A phenylalanine on a long helix marked the centre of this site on the target, subunit S of a bacterial type I restriction endonuclease. An 81-residue minibinder gathered two of its helices around that ring. All structures and binding effects described here came from computational prediction, not laboratory measurement.

Target sequence: MEWKALSEVFTLKNGYTPSKNKPEYWTDGDIPWFRMEDLRTNGNILSDAIQHAHKNGIKGKLFPANSIIMSTTATIGEHALVTVDYLSNQRFTNFTVKSDFCESLDIKFVFYYFFILAEKAKQSINTSSFPSVQMSELKRMGFPIPSLAEQSRIVTILDNFDALTHSLSEGLPREIKLRQQQYEYYRDLLFSFPKTETTV

Starting binder: MSIRERIESLLENLDTNPEAFKQLLKLLPEFQQRFDDDDDDDDDDDDDLSDDDREEKEEVSELLSNYFLKIVKYIFKHYLR

The two are predicted to dock like this:
Amino acid sequence: MEWKALSEVFTLKNGYTPSKNKPEYWTDGDIPWFRMEDLRTNGNILSDAIQHAHKNGIKGKLFPANSIIMSTTATIGEHALVTVDYLSNQRFTNFTVKSDFCESLDIKFVFYYFFILAEKAKQSINTSSFPSVQMSELKRMGFPIPSLAEQSRIVTILDNFDALTHSLSEGLPREIKLRQQQYEYYRDLLFSFPKTETTV
Amino acid sequence: MSIRERIESLLENLDTNPEAFKQLLKLLPEFQQRFDDDDDDDDDDDDDLSDDDREEKEEVSELLSNYFLKIVKYIFKHYLR
Repeated sequence: MEWKALSEVFTLKNGYTPSKNKPEYWTDGDIPWFRMEDLRTNGNILSDAIQHAHKNGIKGKLFPANSIIMSTTATIGEHALVTVDYLSNQRFTNFTVKSDFCESLDIKFVFYYFFILAEKAKQSINTSSFPSVQMSELKRMGFPIPSLAEQSRIVTILDNFDALTHSLSEGLPREIKLRQQQYEYYRDLLFSFPKTETTV
Repeated sequence: MSIRERIESLLENLDTNPEAFKQLLKLLPEFQQRFDDDDDDDDDDDDDLSDDDREEKEEVSELLSNYFLKIVKYIFKHYLR
């Protein structure tokens, strides 16, 4: 099994925030723009964001689908797989598998290994007023490249555990589902006529 | 010992009991199968999960979520070749 430096396997690039002072960067936007609230609300595999940027706010190309976002400032070590083309805010570093490795790596294997990398990143924090990951340390961390068969085996095991943890909340975030249930309860209580026992 | 207590004991002992993960893998499909058998699409008036069964499923789900990082670390330590 080969181990490669993170910077050999991934392109690393920080996200950014299109200027909030320019409404043309946001109005009628259809480009998902990810921030930590998206991970808290919608979990760690993301196909859309709460906020959307307009193409007028793009500094260049979108980050491609099947990249990993990981928080590298402030709340360090949270990560997600993003399954669509996207942008992310400046607290995230975006990790895109380099073309030389795209056929050697299963993106779900990458996603799961980032739990290990996130833990290591927390140990490499600068002690400044705004904690951030030491990027030189992060770039030198090892990333394993086992056979695709071994990657698939690990992914299958971990997918089974993930499915069990999310069985009641698949399709909706748990917090949103609970709030939906509360809303429906009070709506039915306040705005419905009393239920009659005369059912036919 | 309840199935939740059995799962928690196995999760707590992943690092010290060499059979814990294997036993966990055997136990969890049986747990999931119990709840899946109650979810039959052929009958719209079929029984919903009981309040006790729903609560137990949510407790196990939360337990697995709390130990998920430990599970990931275990898999990469022992299954990465």

The ring was target Phe161, met by binder Phe21, Leu24, Leu25 and Leu28 from helix 2 and by Phe68 and Ile71 from helix 3. All substitutions were made in the binder.

## Trial 1: Ser65 and Phe76

S65M/F76D altered helix 3, where Ser65 touched target Thr165 and Phe76 lay among target Phe109, Tyr112, Tyr113, Ile116, Ile154 and Leu158. Compared with the start, the pair was predicted to reduce affinity greatly and was dropped. No reliable binding arrangement emerged. A carboxylate in that hydrophobic pocket was the likelier cause, though neither substitution was tested alone.

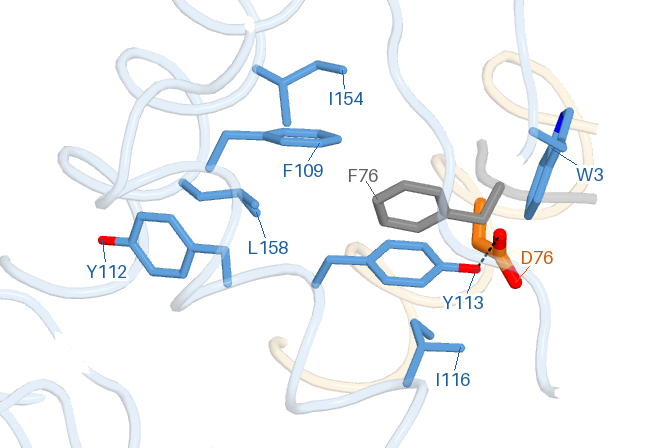
F76D, with the old side chain gray, the new one orange, and target residues including Phe109, Tyr112 and Ile154 blue. Throughout, dashed lines are the polar contacts of just the one model drawn; the description keeps to bonds found in a majority of the models.

## Trial 2: Pro18, Phe68 and Ile75

P18D/F68W/I75V changed a loop proline without steady contacts, a ring against target Tyr112, Phe115, Phe161 and Asp162, and an isoleucine against target Ile154, Ile157 and Leu158. The variant showed improved predicted binding and became the best design so far. In a shifted pose, Trp68 also reached target Leu158 and Leu168, Val75 lost target Ile157, and Asp18 stayed free. The broader indole may have helped, but its contribution was not isolated.

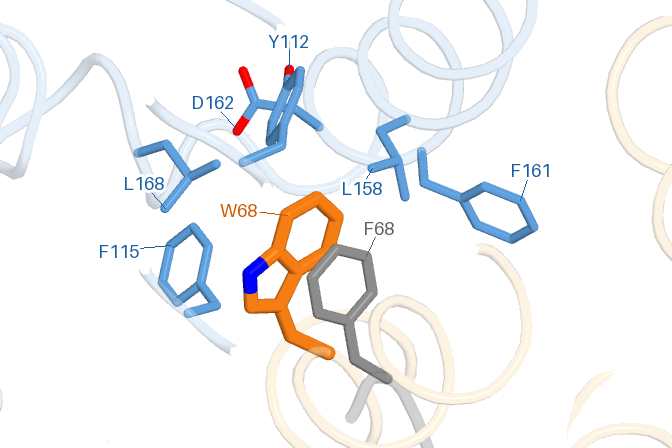
F68W among target Tyr112, Phe115, Leu158 and Phe161.

## Trial 3: Gln32 and Leu64

Q32I/L64E replaced two neighbours of target Leu164; Leu64 also touched target Phe161 and Thr165. The pair sharply weakened computed affinity and was discarded. The binder moved, leaving Ile32 grazing target Ala163 and Glu64 hydrogen-bonded to target Ser169. That bond probably could not repay the lost hydrophobic packing.

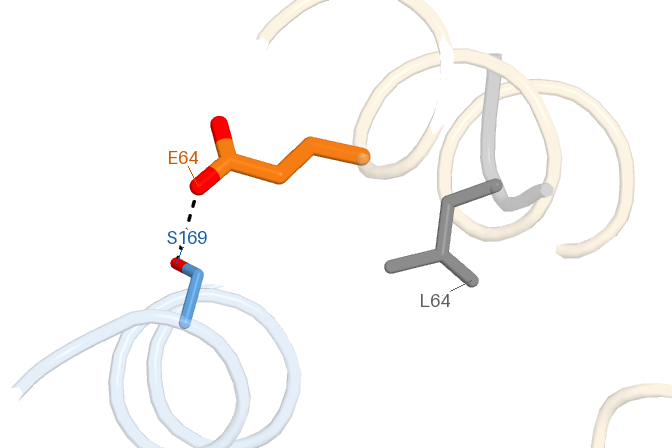
L64E beside target Ser169, with the old binder overlaid on the new pose.

## Trial 4: Leu64 and Leu69

L64Y/L69I changed the same Leu64 along with Leu69, which rested on target Glu119. Checked in silico, it looked like a major downgrade and was not kept. In the altered pose, Tyr64 retained only target Thr165, while Ile69 added target Phe115. Binder Leu28 left target Phe161, suggesting that the tyrosine disturbed the central packing.

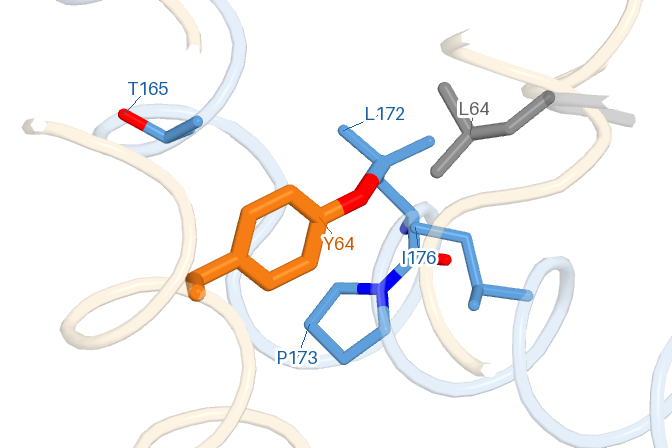
L64Y with target Thr165, Leu172, Pro173 and Ile176, the old binder overlaid on the new pose.

## Trial 5: Leu69

L69I alone changed the leucine beside target Glu119. With it applied, binding was expected to persist about unchanged, so the trial 2 design remained. The pose shifted and Ile69 again added target Phe115. This tolerance pointed to L64Y as the preceding trial's liability.

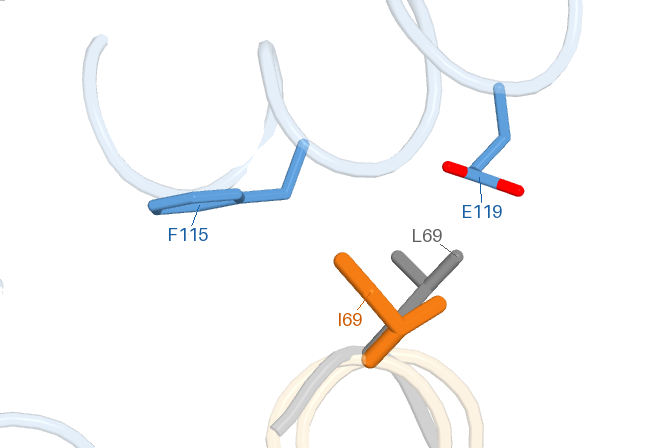
L69I beside target Phe115 and Glu119, with the old binder overlaid on the new pose.

## Trial 6: Asp36 and Lys57

D36V/K57M replaced a loop aspartate lacking steady contacts and a helix 3 lysine that brushed target His166. The computed binding call was a gain, making this the best design so far. Val36 met target Ile176 and Lys177, and Met57 met target Leu168, Gly171 and Ile176. As the binder resettled, its Leu25 and Pro29 reached target Tyr183. Together, the nonpolar replacements appeared to extend the hydrophobic interface.

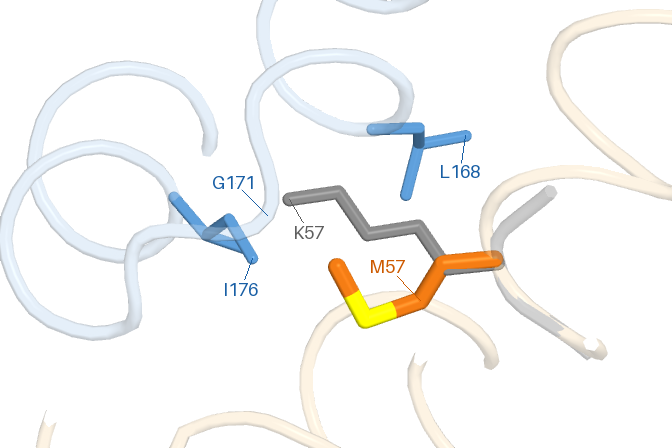
K57M with target Leu168, Gly171 and Ile176, the old binder overlaid on the new pose.

## Trial 7: Asp45 and Val60

D45E/V60W altered a loop residue grazing target Arg174 and a helix 3 valine against target Leu168. Compared with the best design so far, it was predicted to reduce affinity and was dropped. Glu45 had no steady partner, Trp60 only brushed target Leu164, and hydrogen bonds to target Ser167 and Gly171 disappeared. The indole may have been too bulky for the valine's place.

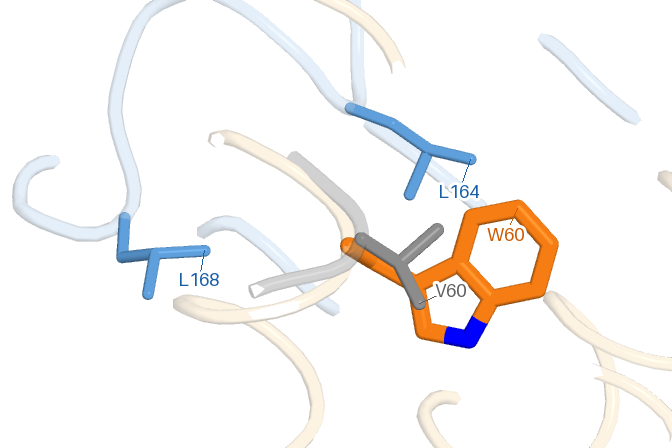
V60W near target Leu164 and Leu168.

## Trial 8: Val60

V60I added one carbon to the valine against target Leu168. The variant showed essentially unchanged predicted binding and was not adopted. Ile60 only skimmed that leucine. The same hydrogen bonds disappeared as in trial 7, so their loss alone probably did not explain that result.

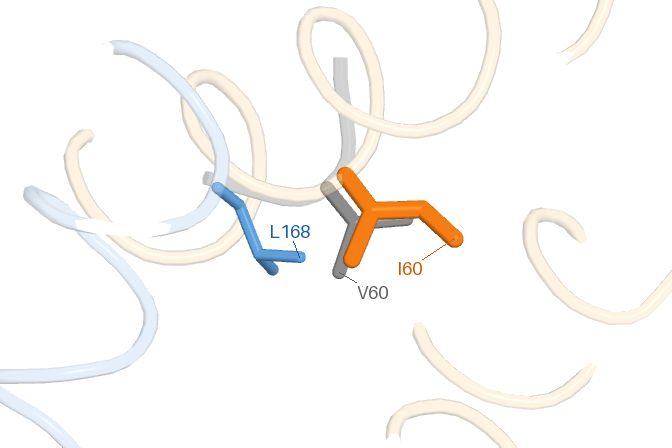
V60I beside target Leu168.

## Trial 9: Gln33 and Phe76

Q33L/F76E replaced a helix 2 glutamine hydrogen-bonded to target Gln180 and the ring in the target's Phe109 pocket. Modelled affinity weakened severely, and the pair was rejected. In a shifted pose, Leu33 rested on target Gln180, while Glu76 kept only target Ile116. As in trial 1, an acid seemed a poor substitute for the enclosed ring.

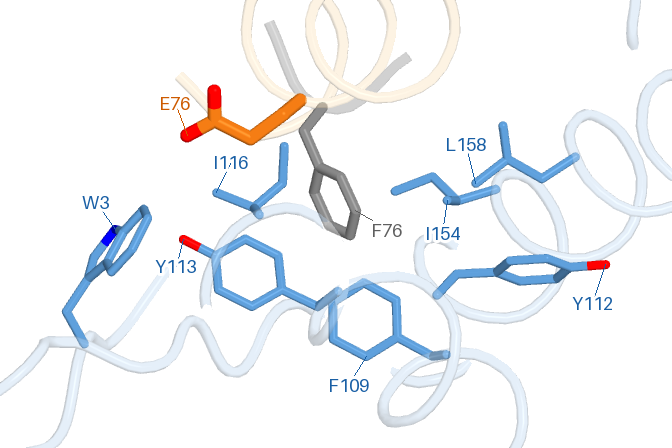
F76E with target Phe109, Tyr112, Tyr113 and Ile116.

## Trial 10: Gln32

Q32L changed a helix 2 residue that lay against target Leu164, Ile176 and Gln180 and hydrogen-bonded to target Ser167. In silico it looked like an upgrade, and it became the best design so far. Leu32 kept the packing partners without the hydrogen bond. Leucine probably suited these largely nonpolar surroundings because it costs less to remove from water than an amide.

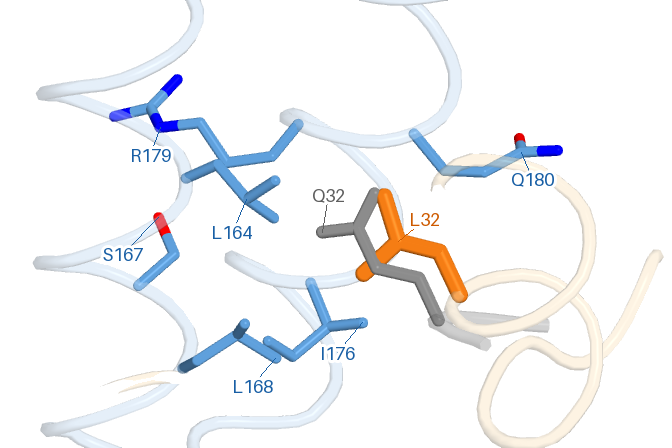
Q32L among target Leu164, Ser167, Ile176 and Gln180.

## Trial 11: Asp39 and Arg81

D39M/R81Q replaced a loop aspartate with no steady partner and the terminal arginine, which grazed target Met1. Binding was expected to stay much the same, and neither was retained. Met39 reached target Pro173, Ile176 and Lys177, while Gln81 made no lasting contact. The added packing brought no evident benefit.

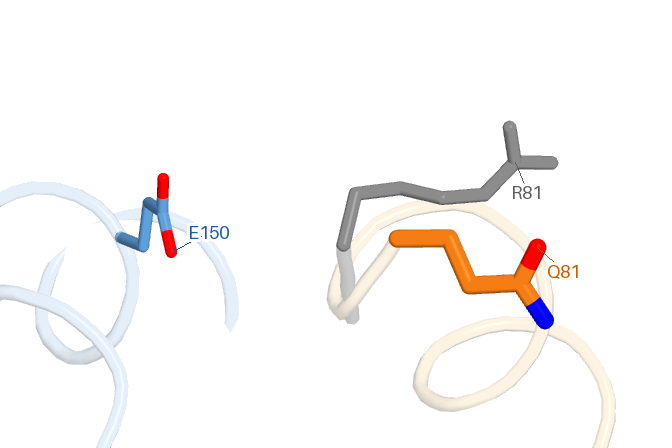
R81Q with target Glu150.

## Trial 12: Asp39

D39M alone changed that unengaged loop aspartate. The computed call was no real change, leaving the trial 10 design in place. Met39 again lay on target Pro173 and Ile176, so R81Q had apparently masked no gain. Ordering a flexible loop may have cost what the packing earned.

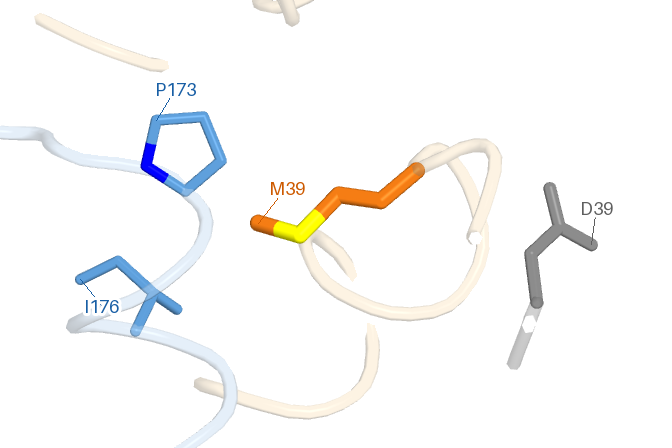
D39M beside target Pro173 and Ile176, with the old binder overlaid on the new pose.

## Trial 13: Leu49 and Val75

L49V/V75Y altered a loop leucine on target Pro173 and the valine against target Ile154, Ile157 and Leu158. The pair was predicted to reduce affinity greatly and was discarded. Val49 kept its partner, but Tyr75 exchanged target Leu158 for Leu190, and nearby binder Val72 and Tyr79 lost contacts. Crowding by the tyrosine was a plausible cause.

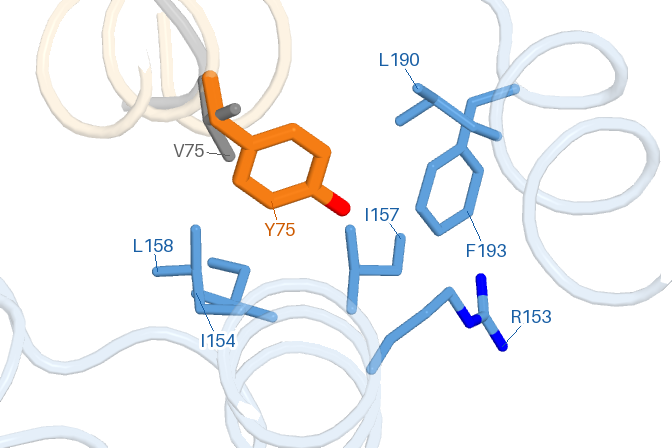
V75Y among target Ile154, Ile157, Leu158 and Leu190.

## Trial 14: Gln33, Ser61 and His78

Q33K/S61A/H78R replaced the hydrogen-bond partners of target Gln180 and the target Thr165 backbone, plus a helix 3 histidine without steady contacts. The variant showed similar predicted binding and was not kept. Lys33 formed a salt bridge with target Glu184, Ala61 preserved packing against target Leu168 and Ser169, and Arg78 met target Phe193. Gains and losses may have balanced.

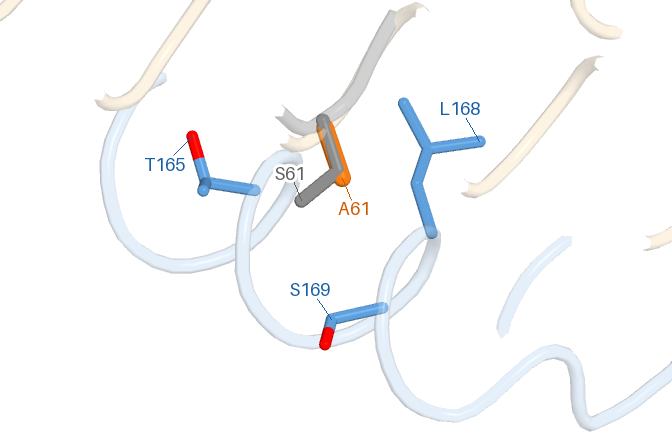
S61A beside target Thr165, Leu168 and Ser169.

## Trial 15: Gln33

Q33K alone replaced the glutamine bonded to target Gln180. It left modelled affinity about as it was and was not adopted. Lys33 lay along that residue and paired with target Glu184, apparently trading one polar interaction for another of similar worth.

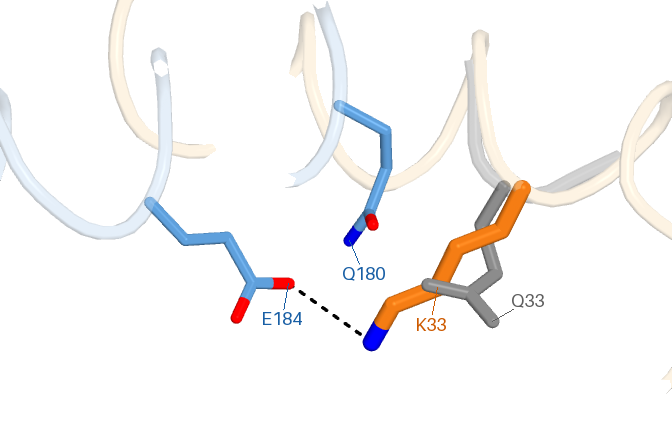
Q33K with target Gln180 and Glu184.

## Trial 16: Leu25, Leu32 and Leu69

L25Y/L32F/L69D changed leucines that touched, respectively, target Phe161, Tyr183, Arg187 and Phe191; target Leu164, Ile176 and Gln180; and target Phe115 and Glu119. In silico it looked like a severe downgrade and was dropped. Both rings kept the old packing partners, but binder Leu28 and Leu64 lost central contacts, and Asp69 sat near the like-charged target Glu119. Repulsion, wedging by the larger rings, or both could have been responsible.

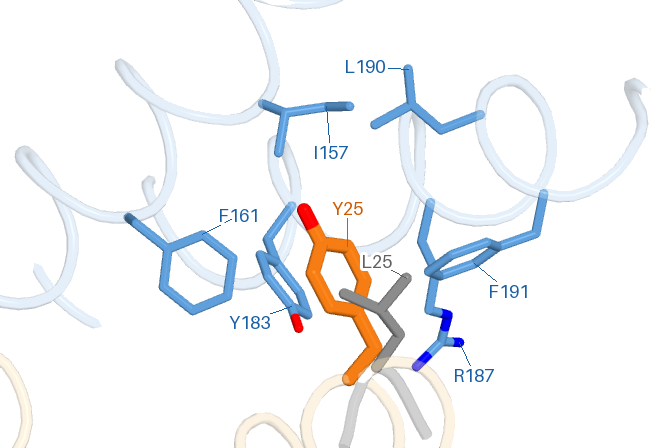
L25Y among target Phe161, Tyr183, Arg187 and Phe191.

## Trial 17: Phe31

F31A removed a helix 2 ring resting on target Leu168. With it applied, binding was expected to weaken, so the phenylalanine stayed. Ala31 made no steady contact, and binder Leu25 lost target Phe191. A methyl group was presumably too short to cover the target leucine.

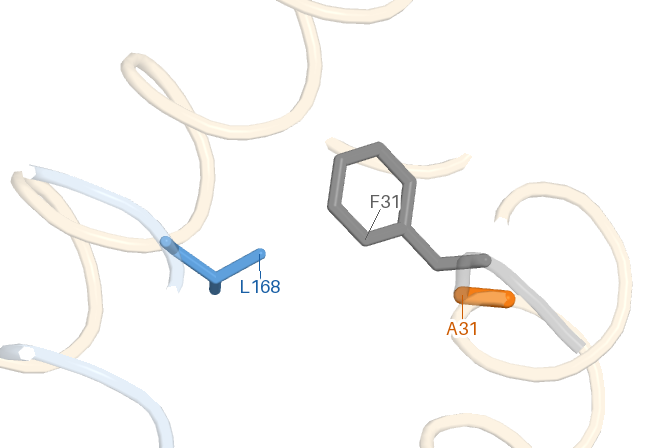
F31A near target Leu168.

## The resulting design

The best design overall came from trial 10 and carried P18D/Q32L/D36V/K57M/F68W/I75V. It was predicted to bind far better than the start, with a confidently modelled interface.

Final binder: MSIRERIESLLENLDTNDEAFKQLLKLLPEFLQRFVDDDDDDDDDDDDLSDDDREEMEEVSELLSNYWLKIVKYVFKHYLR

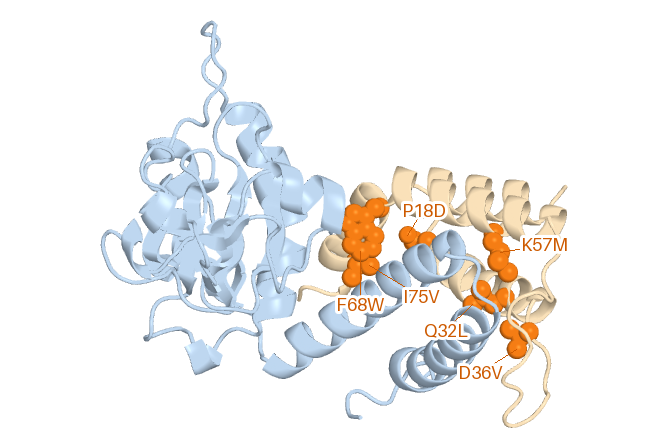
The final complex, with the target pale blue, the binder pale orange, and side chains differing from the start as orange spheres.

The predictions favored continuous hydrophobic cover along the target's helices. Binder Phe21, Leu24, Leu25, Leu28, Leu64, Trp68 and Ile71 carried the centre around target Phe161 and Leu164. At one end, binder Phe76 and Leu80 occupied the region around target Phe109, with compact Val75 alongside. At the other, target Leu168 and Ile176 were best served by a ring at binder position 31, leucine at 32, a small aliphatic residue at 60, and the jointly introduced Val36 and Met57.

The predictions disfavored designs with acids at binder positions 64, 69 or 76, or large aromatics at 60, 64 or 75, although each of these came with other substitutions. An added salt bridge at 33 or extra loop packing at 39 made little computed difference. The favored binder had nonpolar side chains sized to their places, extending the interface while preserving its centre.